Editing a nanobody against replication factor A protein 3

The target is replication factor A protein 3 from the fungus Gymnopilus dilepis, a subunit of the complex that coats single-stranded DNA. The site spans strands carrying target V41, I43, A53, L55 and I74, and loops carrying polar residues such as K22, D36 and N77. All structures and binding effects here are model predictions, not experimental findings.

Target sequence, possibly a single domain: MSQVQSLEKSTRVNASMLPLFKGKMVRLTGKVVQVDKENGVFIVEASDGGQVAVLDNKNVTVKDPIVEVIGKVIEDNCISMATCVNMGCDLDLKLVNDVVNLIHDPRFFGKIF

Starting nanobody: QVQLVESGGGLVQAGGSLRLSCAASGRTSSIKLMGWFRQAPGKERDIVAAISISDGSPYYADSVKGRFTISRDNAKNTVYLQMNSLKPEDTAVYYCNAIFRGEDGRSLDTSWGQGTQVTVSS

Predicted starting complex, target first:
Amino acid sequence: MSQVQSLEKSTRVNASMLPLFKGKMVRLTGKVVQVDKENGVFIVEASDGGQVAVLDNKNVTVKDPIVEVIGKVIEDNCISMATCVNMGCDLDLKLVNDVVNLIHDPRFFGKIF
Amino acid sequence: QVQLVESGGGLVQAGGSLRLSCAASGRTSSIKLMGWFRQAPGKERDIVAAISISDGSPYYADSVKGRFTISRDNAKNTVYLQMNSLKPEDTAVYYCNAIFRGEDGRSLDTSWGQGTQVTVSS
């Protein structure tokens, strides 16, 4: 129960926002640009174009070109993955980024989202 | 771009200790995170520990928490893995890893050492 609540409280972000969320749980959608399959690290290009390294400490298989990474920010560009959701190959990352920016816009934050 | 050299592996009896070192060279100011992974024969390489270069915050795999400690020196070019209370299941090749910003200033890249063997006898 508490682990599920923690994951549900994670904030959707893009790469530029990660420094503000150091030590916190986030959700980051991106396109997989490098998989080091033997080594448990992969690199994603987030919805704003910024690259993020993901430390995979779980046996979650990355199958799709686009994923949502849920995890703890451990460095400005690094996430320790708690879990990963495969998102297919057709998701419009520019639209995703527009939504992420809207969520964090002070004019709408806390009123709609 | 970033070169990594491990040292400190060897043969040790169960319950013993070893300290691994990893020295980084090259574009060391671009390094964001350094860590240790290990690979036993026939298995995939697993994360062991990592350390944030900006603030020194450590991360540990559950299997090593309380037994292993990752640290770095003040110059930020060398990381250490202190391995205490070693068990036969810790036997593996240990690889140093760095995640760093590429020369284009926008991409991330990874670098790996050649590995150092740790063997824990019962």

Numbering is sequential along each chain, without an antibody scheme. Every edit is in the nanobody, and each step is made on and compared with the template, the best design so far.

Is S52T/S107L predicted to favour binding? In CDR2, S52 hydrogen-bonds to target E75, while S107 in CDR3 grazes target Q51. No, it is strongly unfavourable. The variant has no reliable modelled position. Threonine's added methyl may crowd the polar contact, but either edit could be responsible.

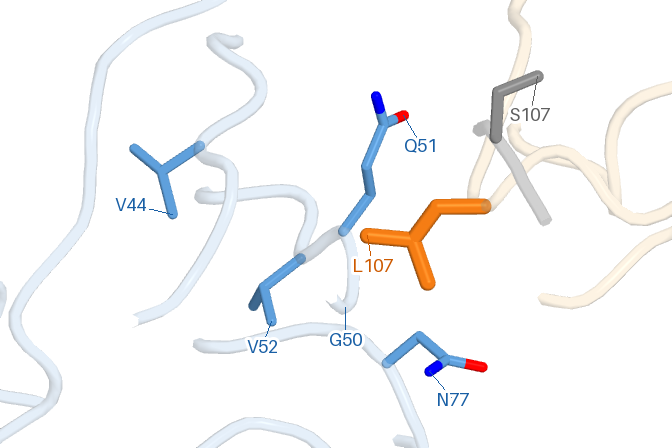
S107L overlaid on the template's pose near target Q51, V52 and N77, with the old side chain gray, the new one orange and target residues blue. In every panel, a dashed line is a polar contact in that particular model; the text follows the consensus of the predictions, so the two can differ.

Does S107T/L108N increase, decrease or preserve predicted binding? Beside the lightly engaged S107, L108 lies against target I43, Q51, V52, A53 and N77, with a backbone hydrogen bond to Q51. Predicted binding decreases sharply, and no dependable pose emerges. Asparagine's amide may suit this largely nonpolar patch poorly, though the pair does not isolate it.

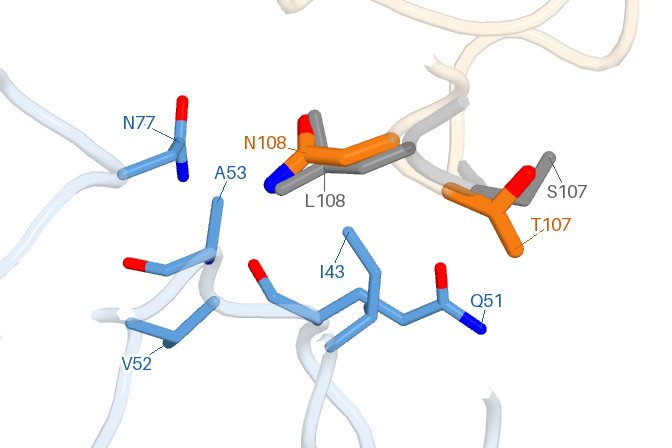
S107T/L108N overlaid on the template's pose near target I43, Q51, V52, A53 and N77.

Is the target expected to be bound less tightly after A50K? A50 in CDR2 only brushes target L55. Yes, the prediction is far weaker, with no convincing placement. A long, charged lysine probably finds neither room nor a partner beside that leucine.

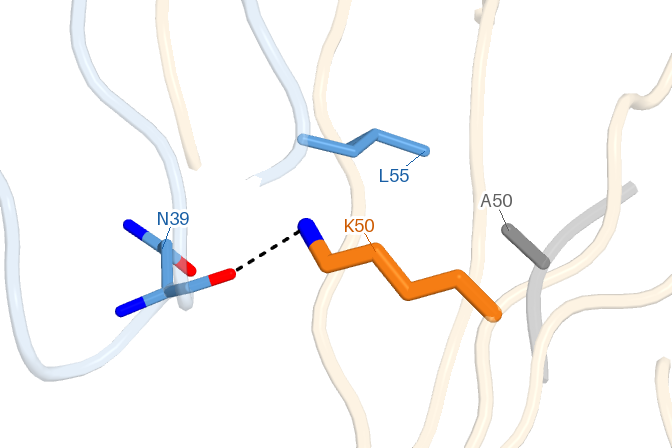
A50K beside target N39 and L55.

Is the Y59W variant predicted to bind less well than the template? Y59 in CDR2 hydrogen-bonds to target N57 and rests on S80. Yes, less well. Tryptophan lies against target I74 and S80 and hydrogen-bonds to S80, but loses the N57 bond. The larger ring may fit awkwardly, although the contacts alone do not settle the cause.

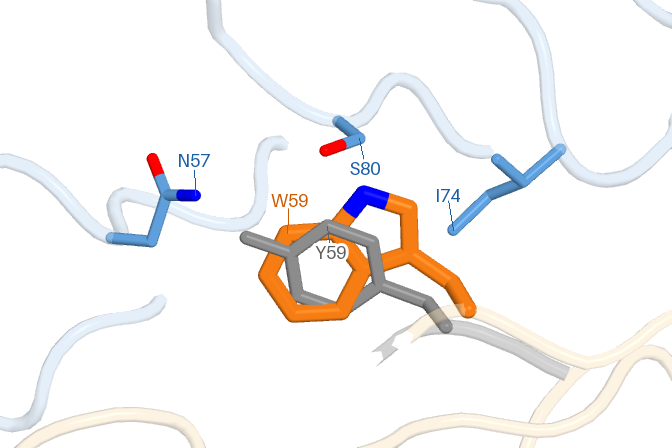
Y59W among target N57, I74 and S80.

Would S52Y be a favourable change in the model? It replaces the serine that hydrogen-bonds to target E75. No, it is very unfavourable, and the complex cannot be placed with confidence. Tyrosine retains a hydroxyl but holds it much farther out, suggesting that this spot needs a short side chain.

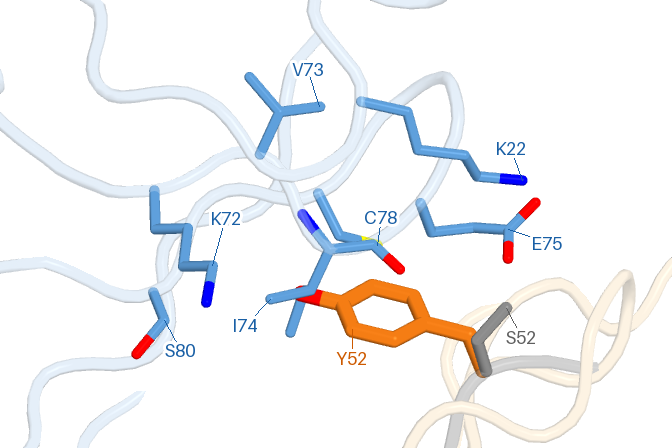
S52Y overlaid on the template's pose near target K22, I74 and E75.

Does predicted binding rise, fall or hold with S52G/R106Q? S52 has its bond to target E75, and R106 in CDR3 just reaches target Q51. It falls steeply, leaving no trustworthy pose. Glycine removes the bonding hydroxyl and may loosen the loop, but a contribution from R106Q cannot be excluded.

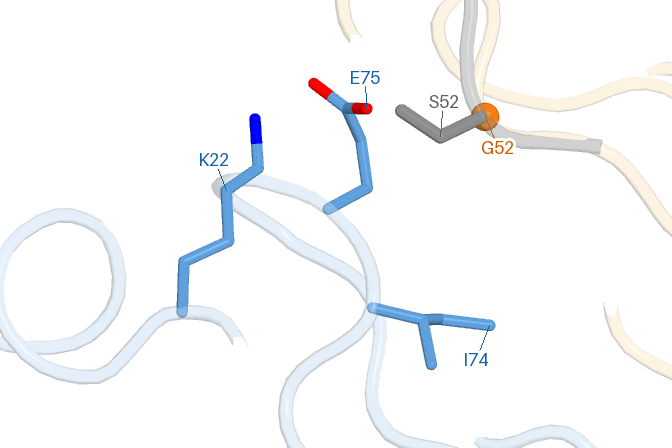
S52G overlaid on the template's pose near target K22, I74 and E75.

Does I53A/R106K loosen the predicted hold on the target? I53 in CDR2 skims target E75, and R106 skims target Q51. No, predicted binding is tighter, and both edits enter the template. A53 of the nanobody still only skims E75, while K106 has no lasting contact. These contacts do not explain the gain, and neither edit can claim it alone.

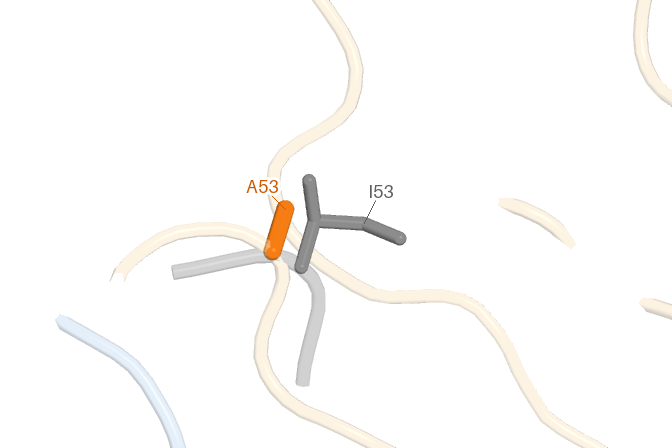
I53A, with no target residue close enough to draw.

Is the S54G variant expected to bind less well than this template? S54 in CDR2 hydrogen-bonds to target K22 and E75. Yes, less well. Glycine only grazes E75, and nanobody L33 loses its packing against target L55. A serine hydroxyl can both accept from lysine and donate to glutamate, so its removal probably weakens the anchoring of CDR2.

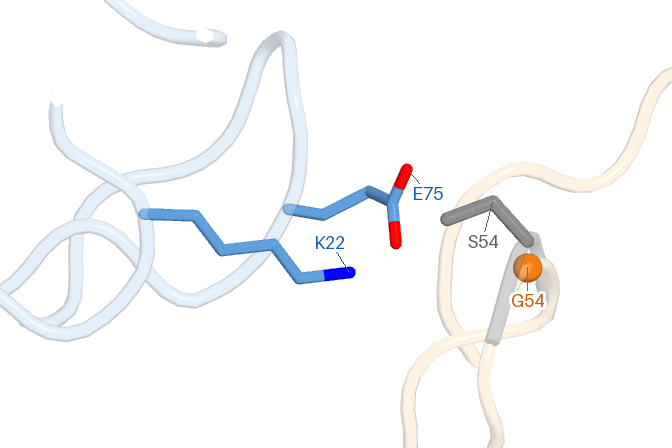
S54G beside target K22 and E75.

Does the model count Y59T/L108Y as favourable? In this template, Y59 hydrogen-bonds to target N57 and S80 and packs against I74 and S80. L108 covers target Q51, V52, A53 and N77. No, the pair is highly unfavourable, with no credible binding arrangement. Threonine may be too short to replace one ring, tyrosine too large to replace the leucine, or both.

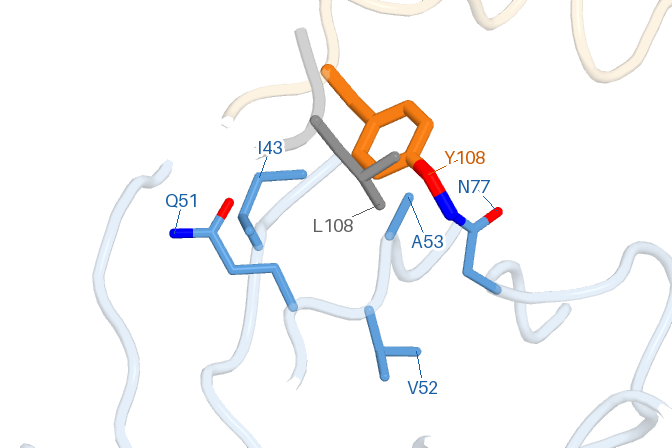
L108Y among target I43, Q51, V52, A53 and N77.

Is predicted binding increased, decreased or unchanged by T110Y? T110 in CDR3 makes only glancing contact with target V41. It is increased, and Y110 joins the template. The tyrosine lies across target Q34, D36, V41 and I43 and hydrogen-bonds to Q34. Its ring likely covers nonpolar surface that threonine could not reach, with a polar partner available at the edge.

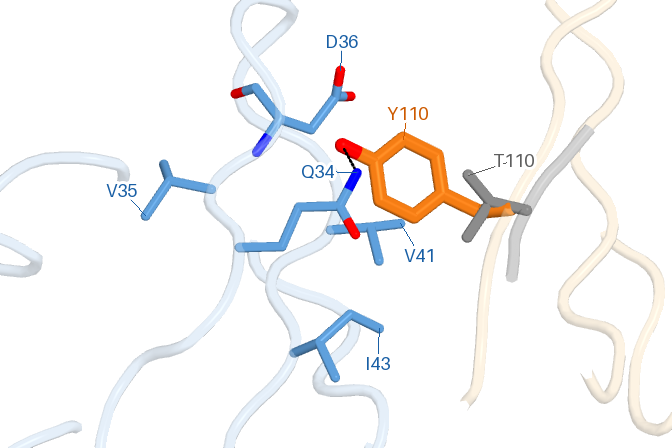
T110Y among target Q34, D36, V41 and I43.

Should we expect looser binding after I99V/L108I? I99 in CDR3 sits against target A53, L55 and C78, and L108 against target Q51, V52, A53 and N77. Yes, far looser in the prediction, which finds no secure pose. Both replacements remain hydrophobic, so shape probably matters: valine shortens one side chain, and isoleucine moves the branch of the other. Their effects cannot be separated.

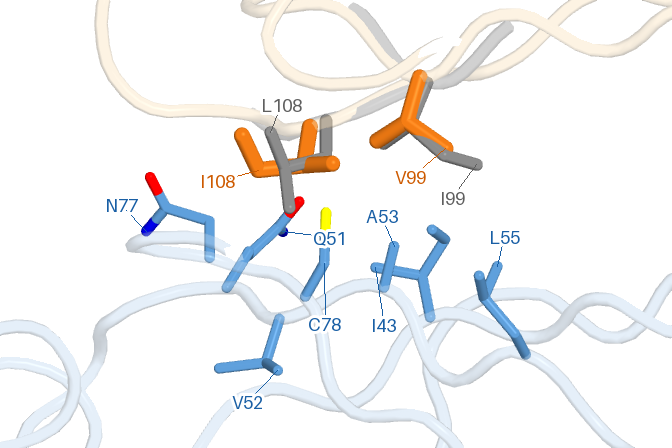
I99V/L108I among target Q51, V52, A53, L55, N77 and C78.

Does the R101L variant bind less well in the model? R101 in CDR3 hydrogen-bonds to target N77. No, predicted binding is about as good, and the template stays. Leucine makes no persistent contact, which suggests that the arginine's bond adds little, perhaps because water competes for it.

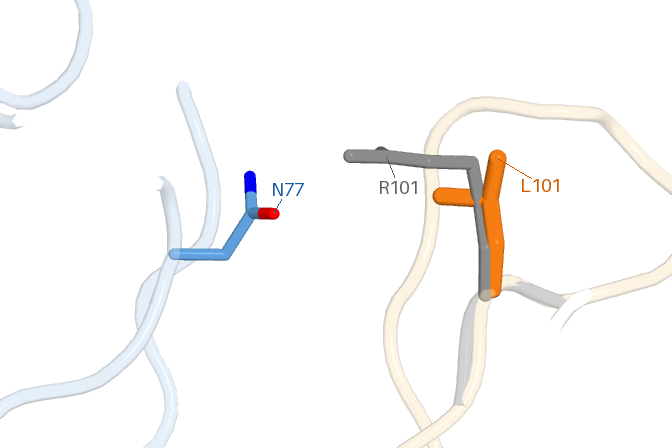
R101L near target N77.

Is L33M/L108T a favourable change for predicted binding? L33 in CDR1 packs against target L55, I74 and C78. L108 covers its patch from target Q51 to A53, along with N77. The change is roughly neutral and is not kept. Methionine retains L55 and C78. Threonine keeps the backbone bond and packing at Q51, still touches A53, and adds hydrogen bonds to the Q51 backbone and N77. Nanobody K32 gains a salt bridge to target D76, while I99 loses target C78 and R101 loses its bond. New polar contacts may offset the lost packing.

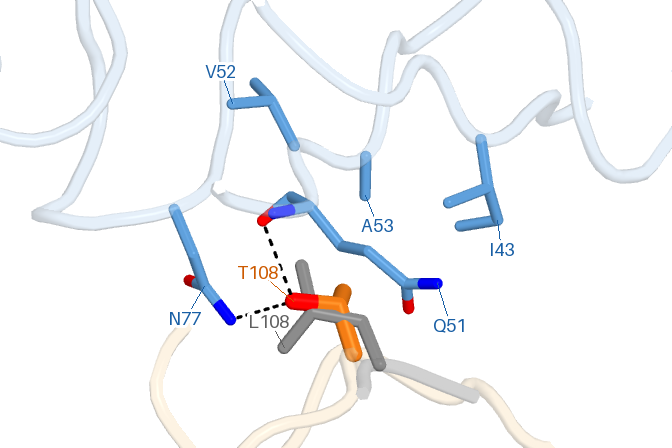
L108T among target I43, Q51, V52, A53 and N77.

Which way, if any, does S52Q/Y110N move predicted binding? S52 now hydrogen-bonds to target K22 and E75, and Y110 spans target Q34, D36, V41 and I43. It moves far down. Glutamine bonds to K22 and the backbone of target I74, but merely rests on E75, and nanobody S54 also loses its E75 bond. Asparagine bonds to D36 and touches V41, giving up Q34 and I43. Disturbed CDR2 bonding and the missing ring could both contribute, despite a new salt bridge from nanobody K32 to E75.

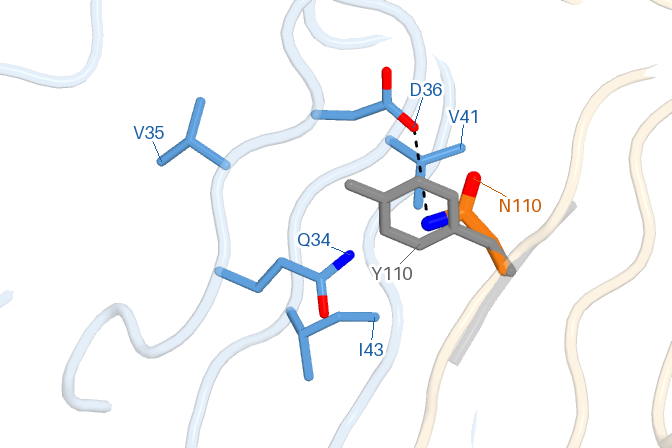
Y110N among target Q34, D36, V41 and I43.

Is the target predicted to be held less tightly after A53I/R101D? Nanobody A53 lightly touches target E75, and R101 bonds to target N77. Yes, much less tightly. The restored isoleucine still only grazes E75, aspartate has no stable contact, and nanobody K32 takes up bonding to N77. Since R101L was tolerated, the lost arginine bond is an unlikely explanation. Negative charge near target D76, or the bulk returning at position 53, might matter, but the contacts leave this open.

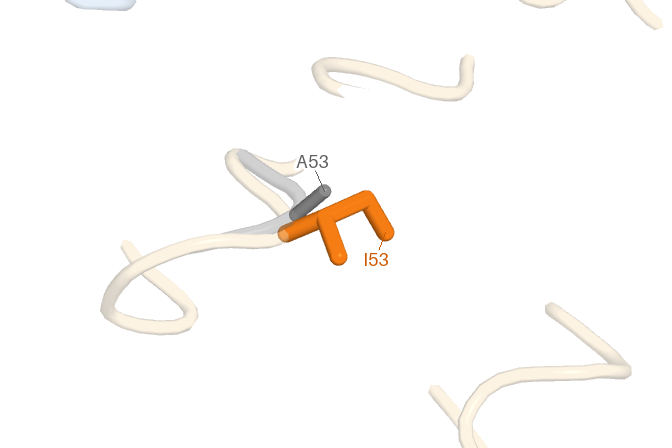
A53I, with no target residue within drawing range.

Is the E103Y variant computed to bind less well than the template? E103 in CDR3 has no regular contact with the target. No, about equally well, and the edit is not adopted. Tyrosine also stays clear, so the position probably faces solvent. Framework E44 and D46 pick up contact with target K58 without evident benefit.

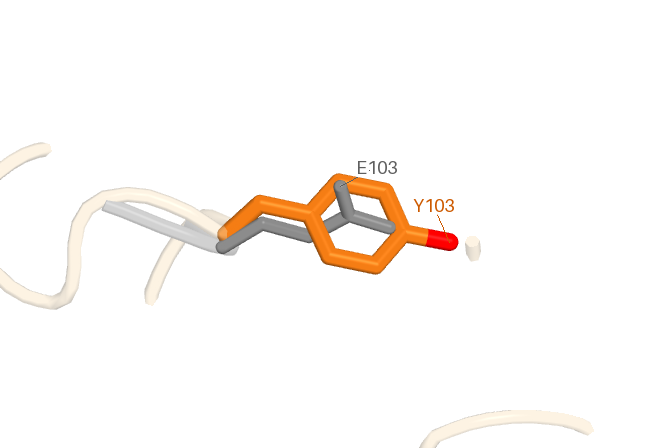
E103Y, with no target residue near enough to show.

Do the predictions favour N97Y? N97, at the base of CDR3, just meets target V41 and L55. No, it is strongly unfavourable, and no reliable complex is modelled. Light contact need not mean spare room: a ring here may wedge the surfaces apart or disturb the loop.

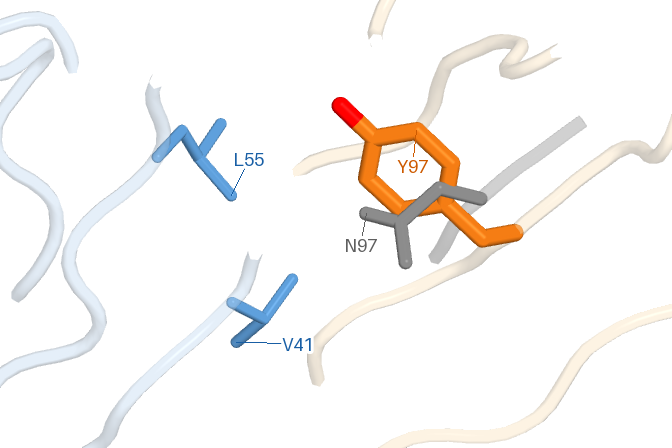
N97Y beside target V41 and L55.

Does S107T raise, lower or preserve predicted binding? S107 sits at the fringe of target Q51. Binding is essentially unchanged in the model, so the template keeps serine. Threonine packs against Q51 to no clear advantage. This tolerance points to L108N as the likelier problem in the earlier S107T/L108N pair, although the template has since changed.

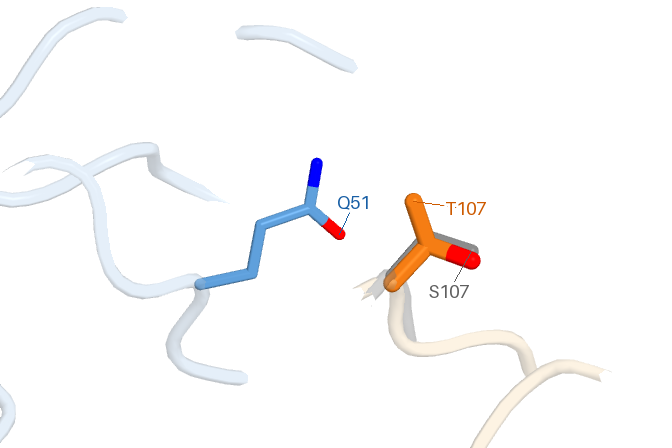
S107T beside target Q51.

Will predicted binding be weaker after L33W/S54L? L33 rests against target L55, I74 and C78, and S54 hydrogen-bonds to target K22 and E75. Yes, far weaker, without a dependable pose. Leucine lacks the hydroxyl, as glycine did at position 54, and tryptophan may overfill the space at 33. Either could account for the loss.

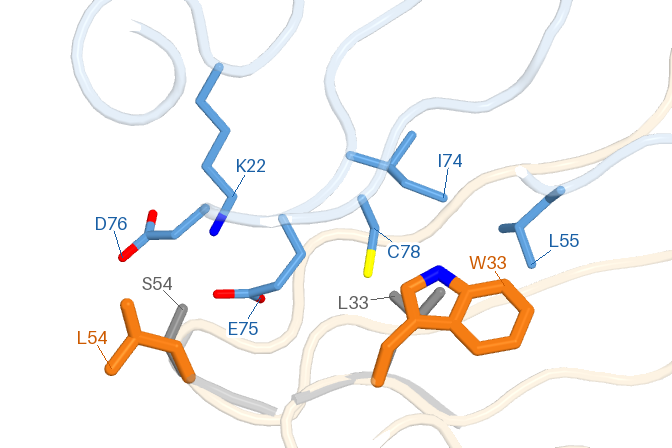
L33W/S54L overlaid on the template's pose near target K22, L55, I74, E75 and C78.

The best design overall carries I53A/R106K/T110Y. It is predicted to bind far better than the starting nanobody, with moderate confidence in the modelled interface.

Final nanobody: QVQLVESGGGLVQAGGSLRLSCAASGRTSSIKLMGWFRQAPGKERDIVAAISASDGSPYYADSVKGRFTISRDNAKNTVYLQMNSLKPEDTAVYYCNAIFRGEDGKSLDYSWGQGTQVTVSS

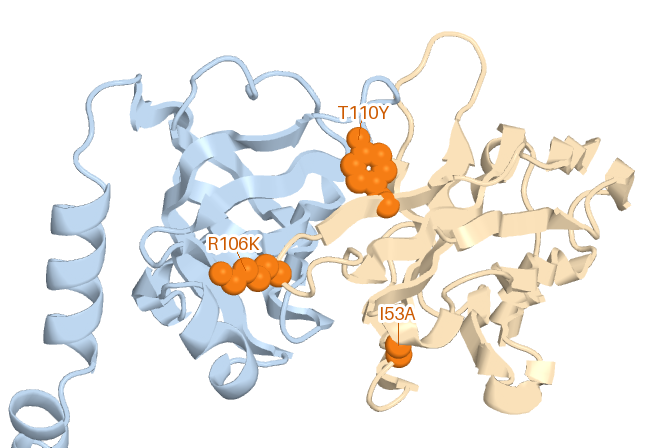
The whole final complex, with the target pale blue, the nanobody pale orange and side chains that differ from the start as orange spheres.

For this target, the predictions favour closely fitted, medium-sized hydrophobic side chains over target A53, L55 and C78, supplied by nanobody L33, I99 and L108. Threonine at 108 is tolerated alongside M33, apparently by trading packing for hydrogen bonds. Tyrosine at 110, covering target V41 and I43 and bonding to Q34, gives the one gain traceable to a single edit. Tyrosine is also preferred at 59, against target I74 and S80.

At target K22 and E75, the predictions favour short hydroxyl side chains, the serines at 52 and 54, with nanobody D55 forming a salt bridge to K22. Framework W112 bonds to target D36, though neither it nor D55 is tested by an edit. Alanine at 53 and lysine at 106 are favoured as a pair, while 101, 103 and 107 each tolerate a substitution without gain. The predictions argue against bulky replacements at 50, 52 and 97, removing the hydroxyl at 54, and assuming that one hydrophobic shape can stand in for another.